Editing a minibinder against a gamma-glutamylcyclotransferase AIG2-like protein

A phenylalanine on one of the target's strands offered its ring to the binder, at a site that mixed hydrophobic side chains with polar loops. The target was a gamma-glutamylcyclotransferase AIG2-like domain-containing protein from the Bacteroidota/Chlorobiota group, possibly a single domain of it. All structures and effects on binding here came from computation, not experiment.

Target sequence: MKYFAYGSNMDKNRMIERKINYTSRKFARLENHKLVFNKKAKDGNFSYANIEFSVGKFVEGAIYEFPDFEISKLDKAEGFPKHYNKVDFVVNDHNNNPVNVVAYIAQQDMIVNGLLPTSSYLNHLLAGKDILTAEYFETLLNTKTI

Starting minibinder, 71 residues: MEKILRKKVKLKSGEIKEIEIRIVEGEKGKWAAKLQYGDKMVFSTKSEDSEEQLRKTLDSLIERLIKILNR

Co-folded model of the target and the binder:
């Protein structure tokens, strides 16, 4: 299966910690969506990443490929289905070819506006530097944190 | 400008499914659409310079969605 990571799972060390045996990790871009930080953390007044439809914006991330049965390890880490829903998307690879993927999207009742990510959480997204475009990475660097 | 349309599609099984299509004109005359099937599938188009171009892109994306629903 193919999984689109736009949040902390862009950090390949987190995927290794979750024992995901991926066979590839490659750039992808989701058109007409924006990266937001509005999924409330269970145990604090800070937020995790989410994506929302937004014309003229885009989200960059990583496609991981791994055996289908391993998705349950990510489901546990993401708190599926209570915190995130698992949704089919189409993203574009570095050649602008469409790729069918799965991504985690915040459940509506877990969305809280006005919260910020922690700097330690943001560092996991910044660990995607080897995948992300320089322009997108610079935008992440400017993210306001607590 | 936003338009919300509902489209019925017929699967190989004969089952009829409804998809929601949201067409949006954004800033600087850019056009995009989001195709949604319940809370299971969300496909978005790339940005287009006109509604005419968007509708061509949208037709292609609808075909992809139907293929997935038929699996």
């Amino acid at each position: 299966m193919k999984y689109f990571a736009y949040g902390s799972n862009m950090d390949k060390n987190r995927m290794i910690e979750r024992k995901i045996n991926y066979t590839s990790r490659k750039f992808a871009r989701l058109e007409n969506h924006k990266l937001v930080f509005n999924k409330k953390a269970k145990d604090g007044n800070f937020s995790y990443a989410n994506i929302e439809f937004s014309v003229g914006k885009f989200v960059e991330g990583a496609i991981y490929e791994f055996p289908d049965f391993e998705i349950s390890k990510l489901d546990k880490a993401e708190g599926f289905p209570k915190h995130y829903n698992k949704v089919d998307f189409v993203v574009n690879d570095h050649n602008n070819n469409p790729v069918n993927v799965v991504a985690y999207i915040a459940q509506q009742d877990m969305i809280v506006n006005g919260l910020l990510p922690t700097s330690s959480y943001l560092n996991h997204l910044l660990a995607g530097k080897d995948i992300l475009t320089a322009e997108y990475f610079e935008t992440l660097l400017n993210t306001k944190t607590i | 400008m936003e338009k919300i349309l509902r489209k019925k599609v017929k699967l190989k099984s004969g089952e009829i499914k409804e998809i929601e299509i949201r067409i949006v004109e954004g800033e600087k005359g850019k056009w995009a659409a989001k195709l949604q099937y319940g809370d299971k599938m969300v496909f978005s188009t790339k940005s287009e310079d006109s509604e005419e171009q968007l509708r061509k892109t949208l037709d292609s994306l609808i075909e992809r969605l139907i293929k997935i629903l038929n699996r």

In the starting model, the binder's fourth strand paired with the target through backbone hydrogen bonds to Asp88, and binder Phe43 lay against target Asp88, Phe89 and Val90. The following binder loop reached target Glu31, Asn32 and His33. Binder Lys34 and Ser44 met the target's Phe53, while Arg64 reached across from the binder's helix.

The first mutant, A32G in the binder's third strand, scored above the starting design. Alanine had rested against target Asn32 and Val55, whereas glycine only grazed them and Phe53. Nearby, binder Lys46 gained contact with target Glu31 and a backbone hydrogen bond to Asn32, and binder Ser47 bonded to the backbone of target Gly56. Removing the methyl group may have let that loop settle closer. This mutant became the current lead.

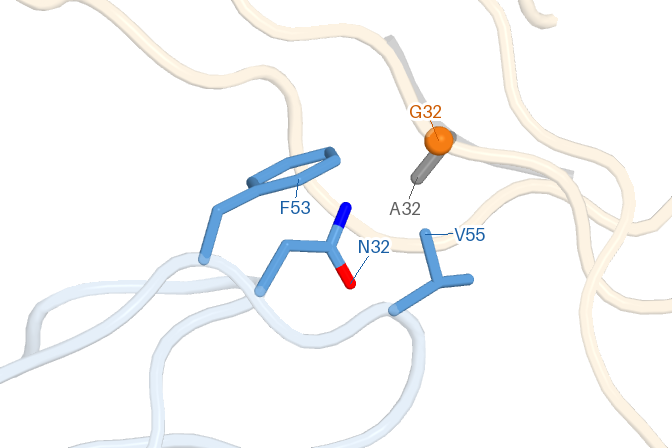
A32G beside target Asn32, Phe53 and Val55, with the old side chain gray, the new one orange and target residues blue. Throughout, dashed lines are the polar contacts of just the one model drawn; the text counts only contacts that most of the models share.

F43Y, in the fourth strand, was a large predicted loss. Tyrosine kept phenylalanine's contacts with target Asp88 and Val90 but lost Phe89. Binder Met41 also left target Asp88, and binder Ser44 lost its hydrogen bond to target His33. The added hydroxyl probably fitted poorly against this largely hydrophobic patch and displaced the ring.

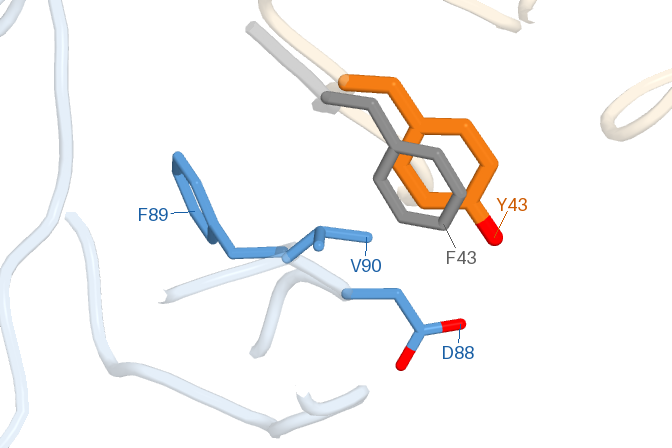
F43Y with target Asp88, Phe89 and Val90.

The loop edit S47R scored far below the current lead. Serine had hydrogen-bonded to target Asn32 and the backbone of Gly56. Arginine kept the Gly56 bond and formed a salt bridge with target Glu31, but the Asn32 bond disappeared, as did binder Lys46's contact with Glu31. The new charge pair apparently could not pay for placing a long side chain where a small one had fitted.

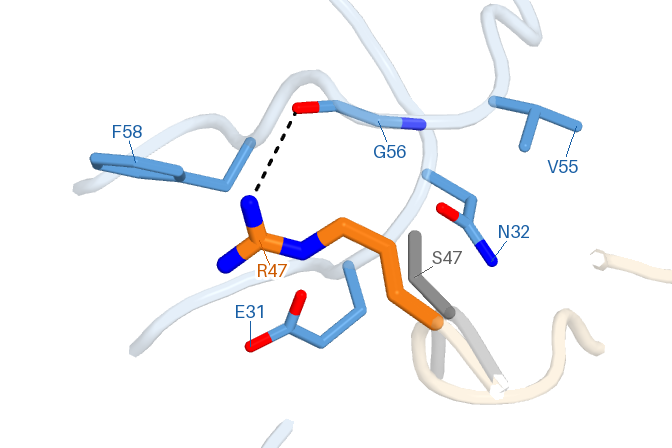
S47R among target Glu31, Asn32, Val55, Gly56 and Phe58.

K30R, in the third strand, made no appreciable predicted difference. Lysine and arginine each only brushed target Val55, so the edit preserved both the charge and a marginal contact. Lys30 stayed in the binder.

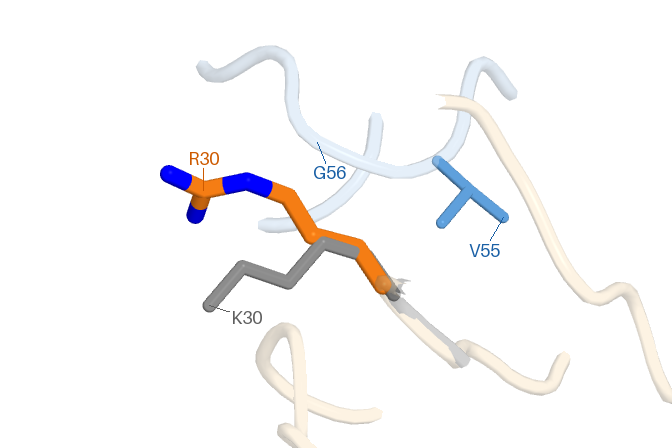
K30R near target Val55 and Gly56.

In the helix, R64A was computed to be strongly unfavorable. Arginine had lain against target Val90 and Pro98 and hydrogen-bonded to Asn100. The alanine mutant could not be placed reliably on the target, so its contacts were unknown. Losing the reach of a long side chain was a plausible cause.

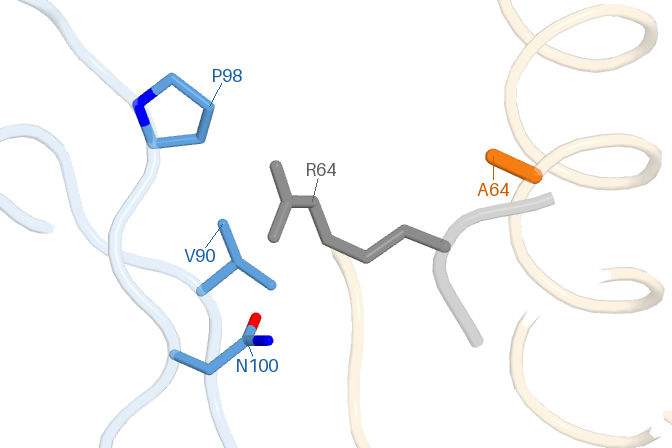
R64A with target Val90, Pro98 and Asn100.

R22P, in the second strand, scored far below the current lead. Arginine had made only glancing contact with target Phe53, yet the mutant gave no trustworthy binding arrangement. Proline lacks a backbone amide hydrogen and restricts backbone shape, so damage to the binder's own sheet seemed a likelier cause than a lost contact.

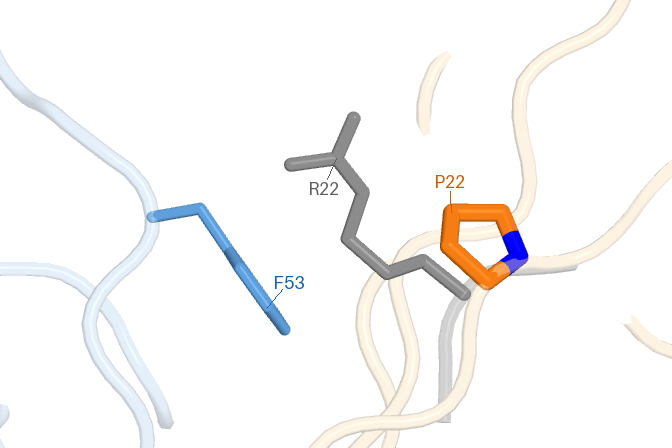
R22P near target Phe53.

I68N, near the end of the helix, brought a predicted gain. Isoleucine had scarcely reached target Asp88 and Asn100, while asparagine formed a hydrogen bond to Asn100. An amide presumably suited these polar neighbors better than a hydrocarbon did. The current lead now carried A32G and I68N.

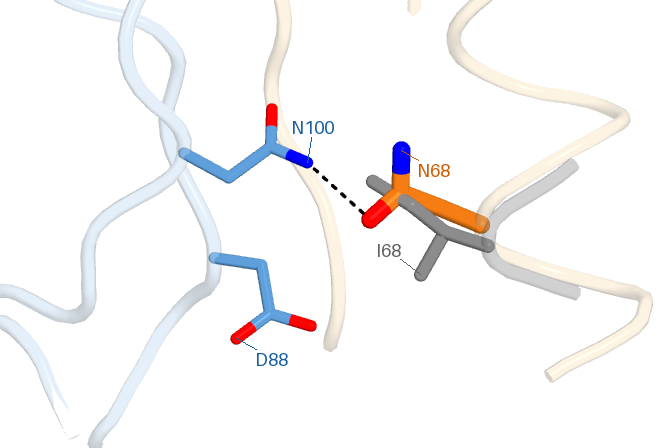
I68N beside target Asp88 and Asn100.

The loop mutant K46Y was computed to be unfavorable. Tyrosine retained the contact with target Glu31 and the backbone hydrogen bond to Asn32, but bonded to target Asn92 where lysine had bonded to Asn96. Elsewhere, binder Phe43 lost contact with target Asp88, and binder Arg64 lost its bond to target Asn100. Accommodating the ring may have disturbed the wider interface.

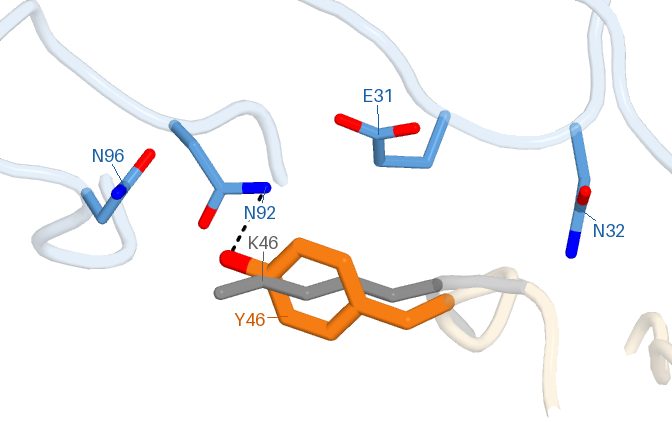
K46Y with target Glu31, Asn32, Asn92 and Asn96.

M41H, in the fourth strand, scored below the current lead. Histidine sat against target Asp88 as methionine had and added a hydrogen bond to it, but the bond between binder Asn68 and target Asn100 was lost. That trade, or the cost of stripping water from a polar ring, could have outweighed the new bond.

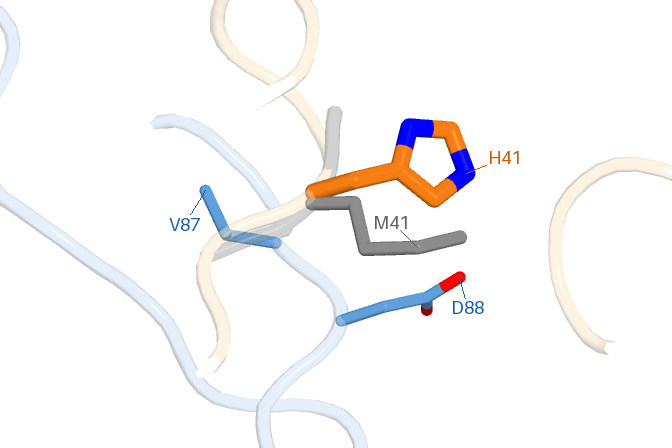
M41H beside target Val87 and Asp88.

Back in the helix, R64M scored about level with the current lead and was not kept. Methionine preserved the packing against target Val90 and Pro98 without the hydrogen bond to Asn100, and binder Phe43 lost its contact with target Asp88. Taken with the alanine mutant, this suggested that arginine's long nonpolar stem mattered more than its charged tip.

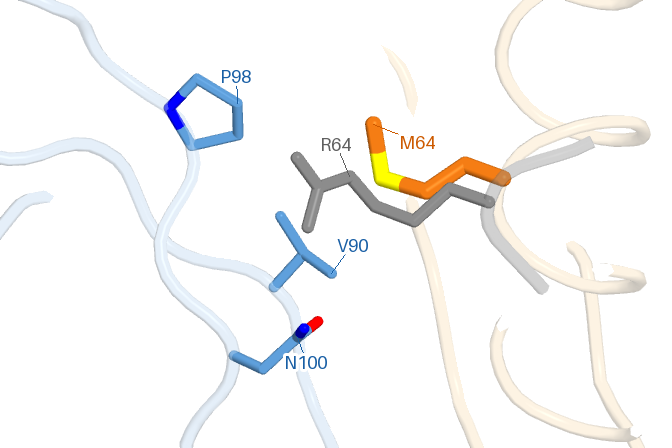
R64M with target Val90, Pro98 and Asn100.

Reversing a third-strand charge with K30D produced neither a predicted gain nor a loss. Lysine had skimmed target Val55, and aspartate skimmed Val55 and Gly56. With lysine, arginine and aspartate all faring alike, this binder position appeared indifferent to the sign of its charge, and it remained lysine.

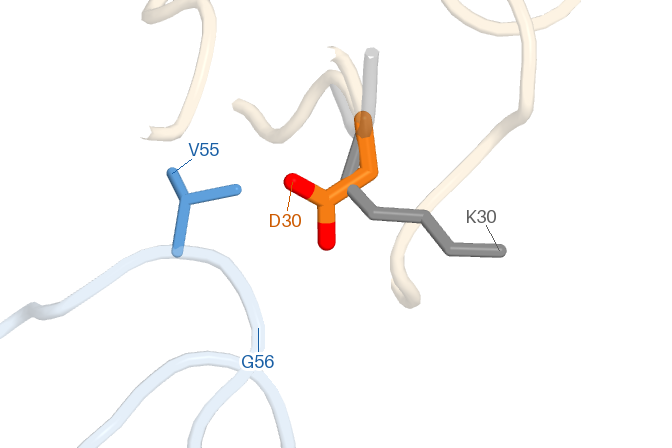
K30D near target Val55 and Gly56.

S44N, at the start of the loop after the fourth strand, was a predicted loss. Both residues hydrogen-bonded to the backbone of target Glu31, but serine lay against target Phe53 and asparagine against His33 instead. The larger side chain may have been unable to keep the bond and the close fit to Phe53 together.

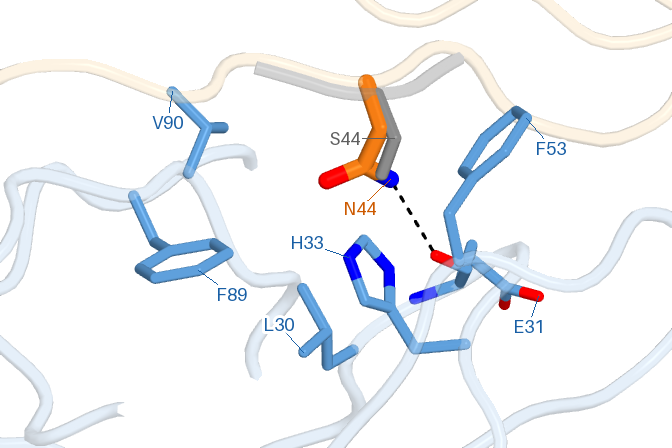
S44N among target Glu31, His33, Phe53 and neighboring residues.

Further along that loop, S47H was computed to be strongly unfavorable. Serine's hydrogen bonds to target Asn32 and Gly56 vanished, leaving histidine in faint contact with Asn32 and Val55. As with arginine, a bulky residue seemed ill suited to the space between these target loops.

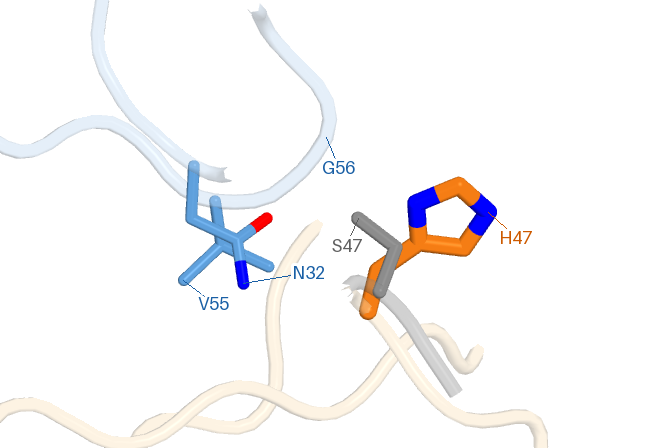
S47H with target Asn32, Val55 and Gly56.

T45P, in the same loop, scored above the current lead. Threonine had made a backbone hydrogen bond to target Asn32, whereas proline rested on target Val90, and the binder shifted on the target. Binder Glu27 gained a salt bridge with target Lys57, binder Phe43 met target His33, and binder Met41 moved from target Asp88 to Ile105. Binder Lys40 lost its backbone pairing with target Asp88, and binder Val42 left target Val87. Proline may have stiffened the loop in a useful shape, though the benefit could not be assigned to any single contact. T45P joined A32G and I68N in the current lead.

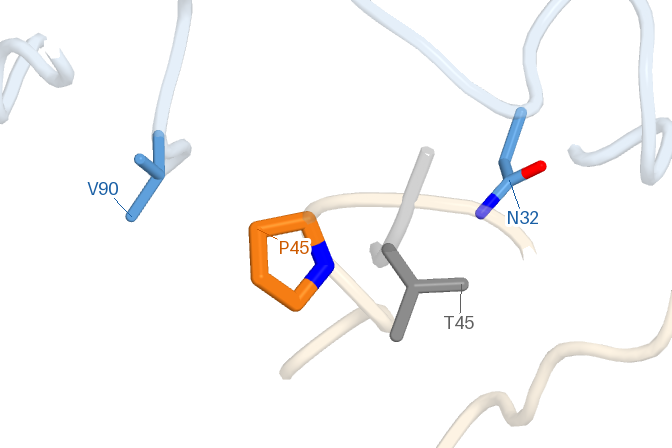
T45P beside target Asn32 and Val90.

The fourth-strand edit M41I was computed to be neutral. Isoleucine leaned on target Val87, where methionine had reached Ile105. One hydrophobic contact apparently substituted for the other, and methionine was retained.

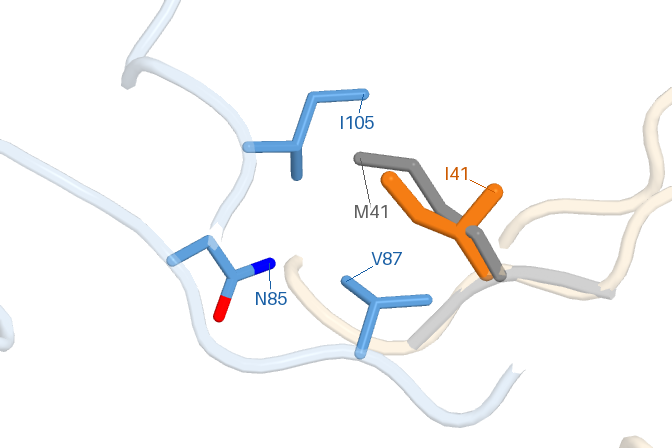
M41I with target Asn85, Val87 and Ile105.

With E27D in the second strand, the prediction hardly moved. Aspartate kept the salt bridge with target Lys57, lay against Gly56 and Lys57, and paired its backbone with that of target Val55. Meanwhile, binder Met41 lost contact with target Ile105. The richer local contacts gave no net predicted benefit, so the binder kept Glu27.

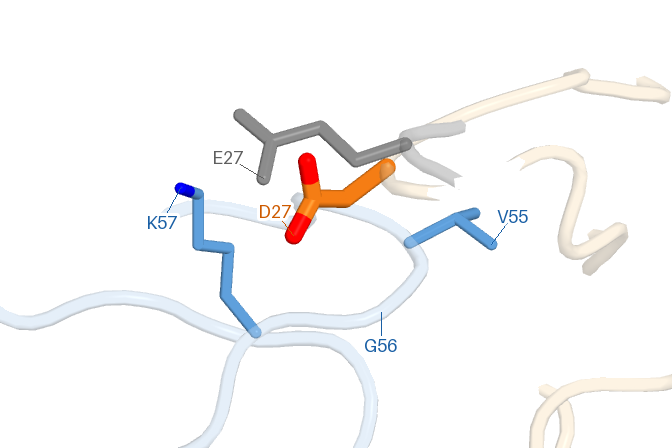
E27D beside target Val55, Gly56 and Lys57.

The loop mutant S47A scored on a par with the current lead and was not carried forward. In the shifted arrangement, serine had already lost its hydrogen bonds and only brushed target Asn32, Val55 and Gly56, and alanine did the same. The hydroxyl therefore looked dispensable here, although it might have mattered before the shift.

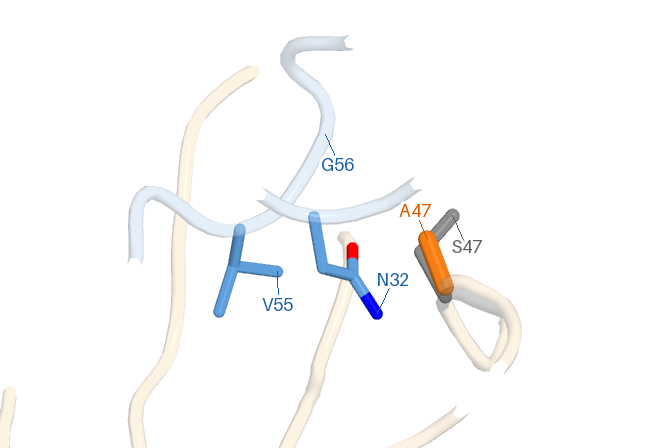
S47A with target Asn32, Val55 and Gly56.

G26D, in the second strand, left predicted binding about the same. Aspartate made fuller contact with target Val55 than glycine had, but a carboxylate probably had little to gain from a hydrophobic neighbor. Glycine stayed.

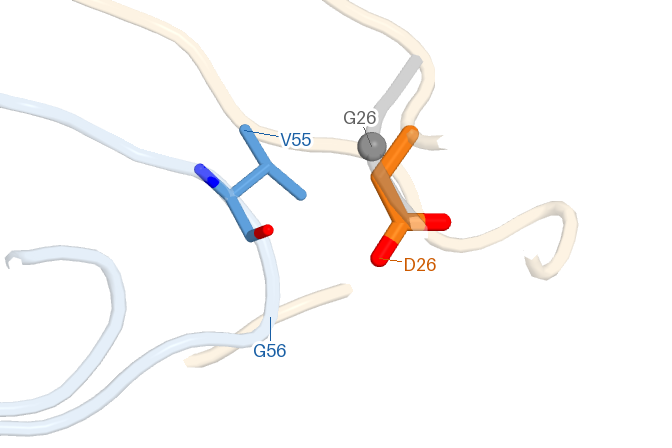
G26D near target Val55 and Gly56.

The best design overall combined A32G, I68N and T45P. It scored far above the starting design, and its interface was predicted with confidence.

Final sequence: MEKILRKKVKLKSGEIKEIEIRIVEGEKGKWGAKLQYGDKMVFSPKSEDSEEQLRKTLDSLIERLIKNLNR

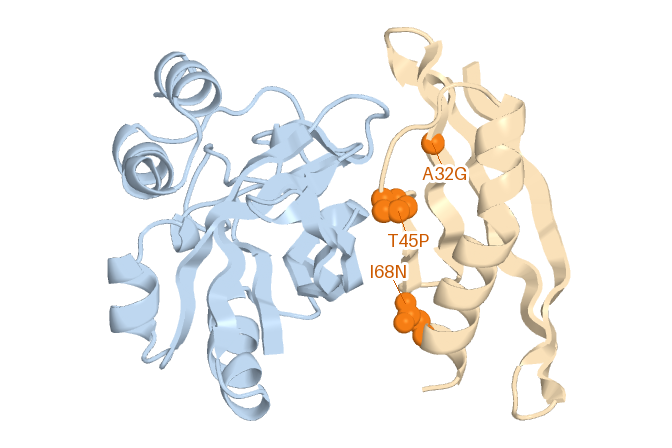
The final complex, with the target pale blue, the binder pale orange and side chains that differ from the start as orange spheres.

Against this target, the predictions favored a hydrophobic center presented by the binder's fourth strand and the loop after it. In the final model, binder Phe43 met target His33, Phe53 and Phe89, and binder Pro45 covered target Val90. Binder position 41 accepted methionine or isoleucine, while binder Val24 and Lys34 also lay against target Phe53. Polar contacts surrounded this center. The backbone of binder Ser44 and Lys46 bonded to target Asn32, and that of binder Asp39 to target Asn85. Either acidic residue at binder position 27 paired with target Lys57, and binder Arg71 with target Asp88.

The predictions also favored small binder residues near the target's loops: glycine at 32, serine at 44, and serine or alanine at 47. In the helix they preferred a long side chain at 64 and asparagine at 68, although both were tested before the binder shifted and neither was among the final model's main contacts. Binder positions 26 and 30 tolerated the edits tried. The changes predicted to be worth avoiding in the binder were bulk at 44 or 47, tyrosine at 43 or 46, histidine at 41, truncation to alanine at 64, and proline within the strand at 22.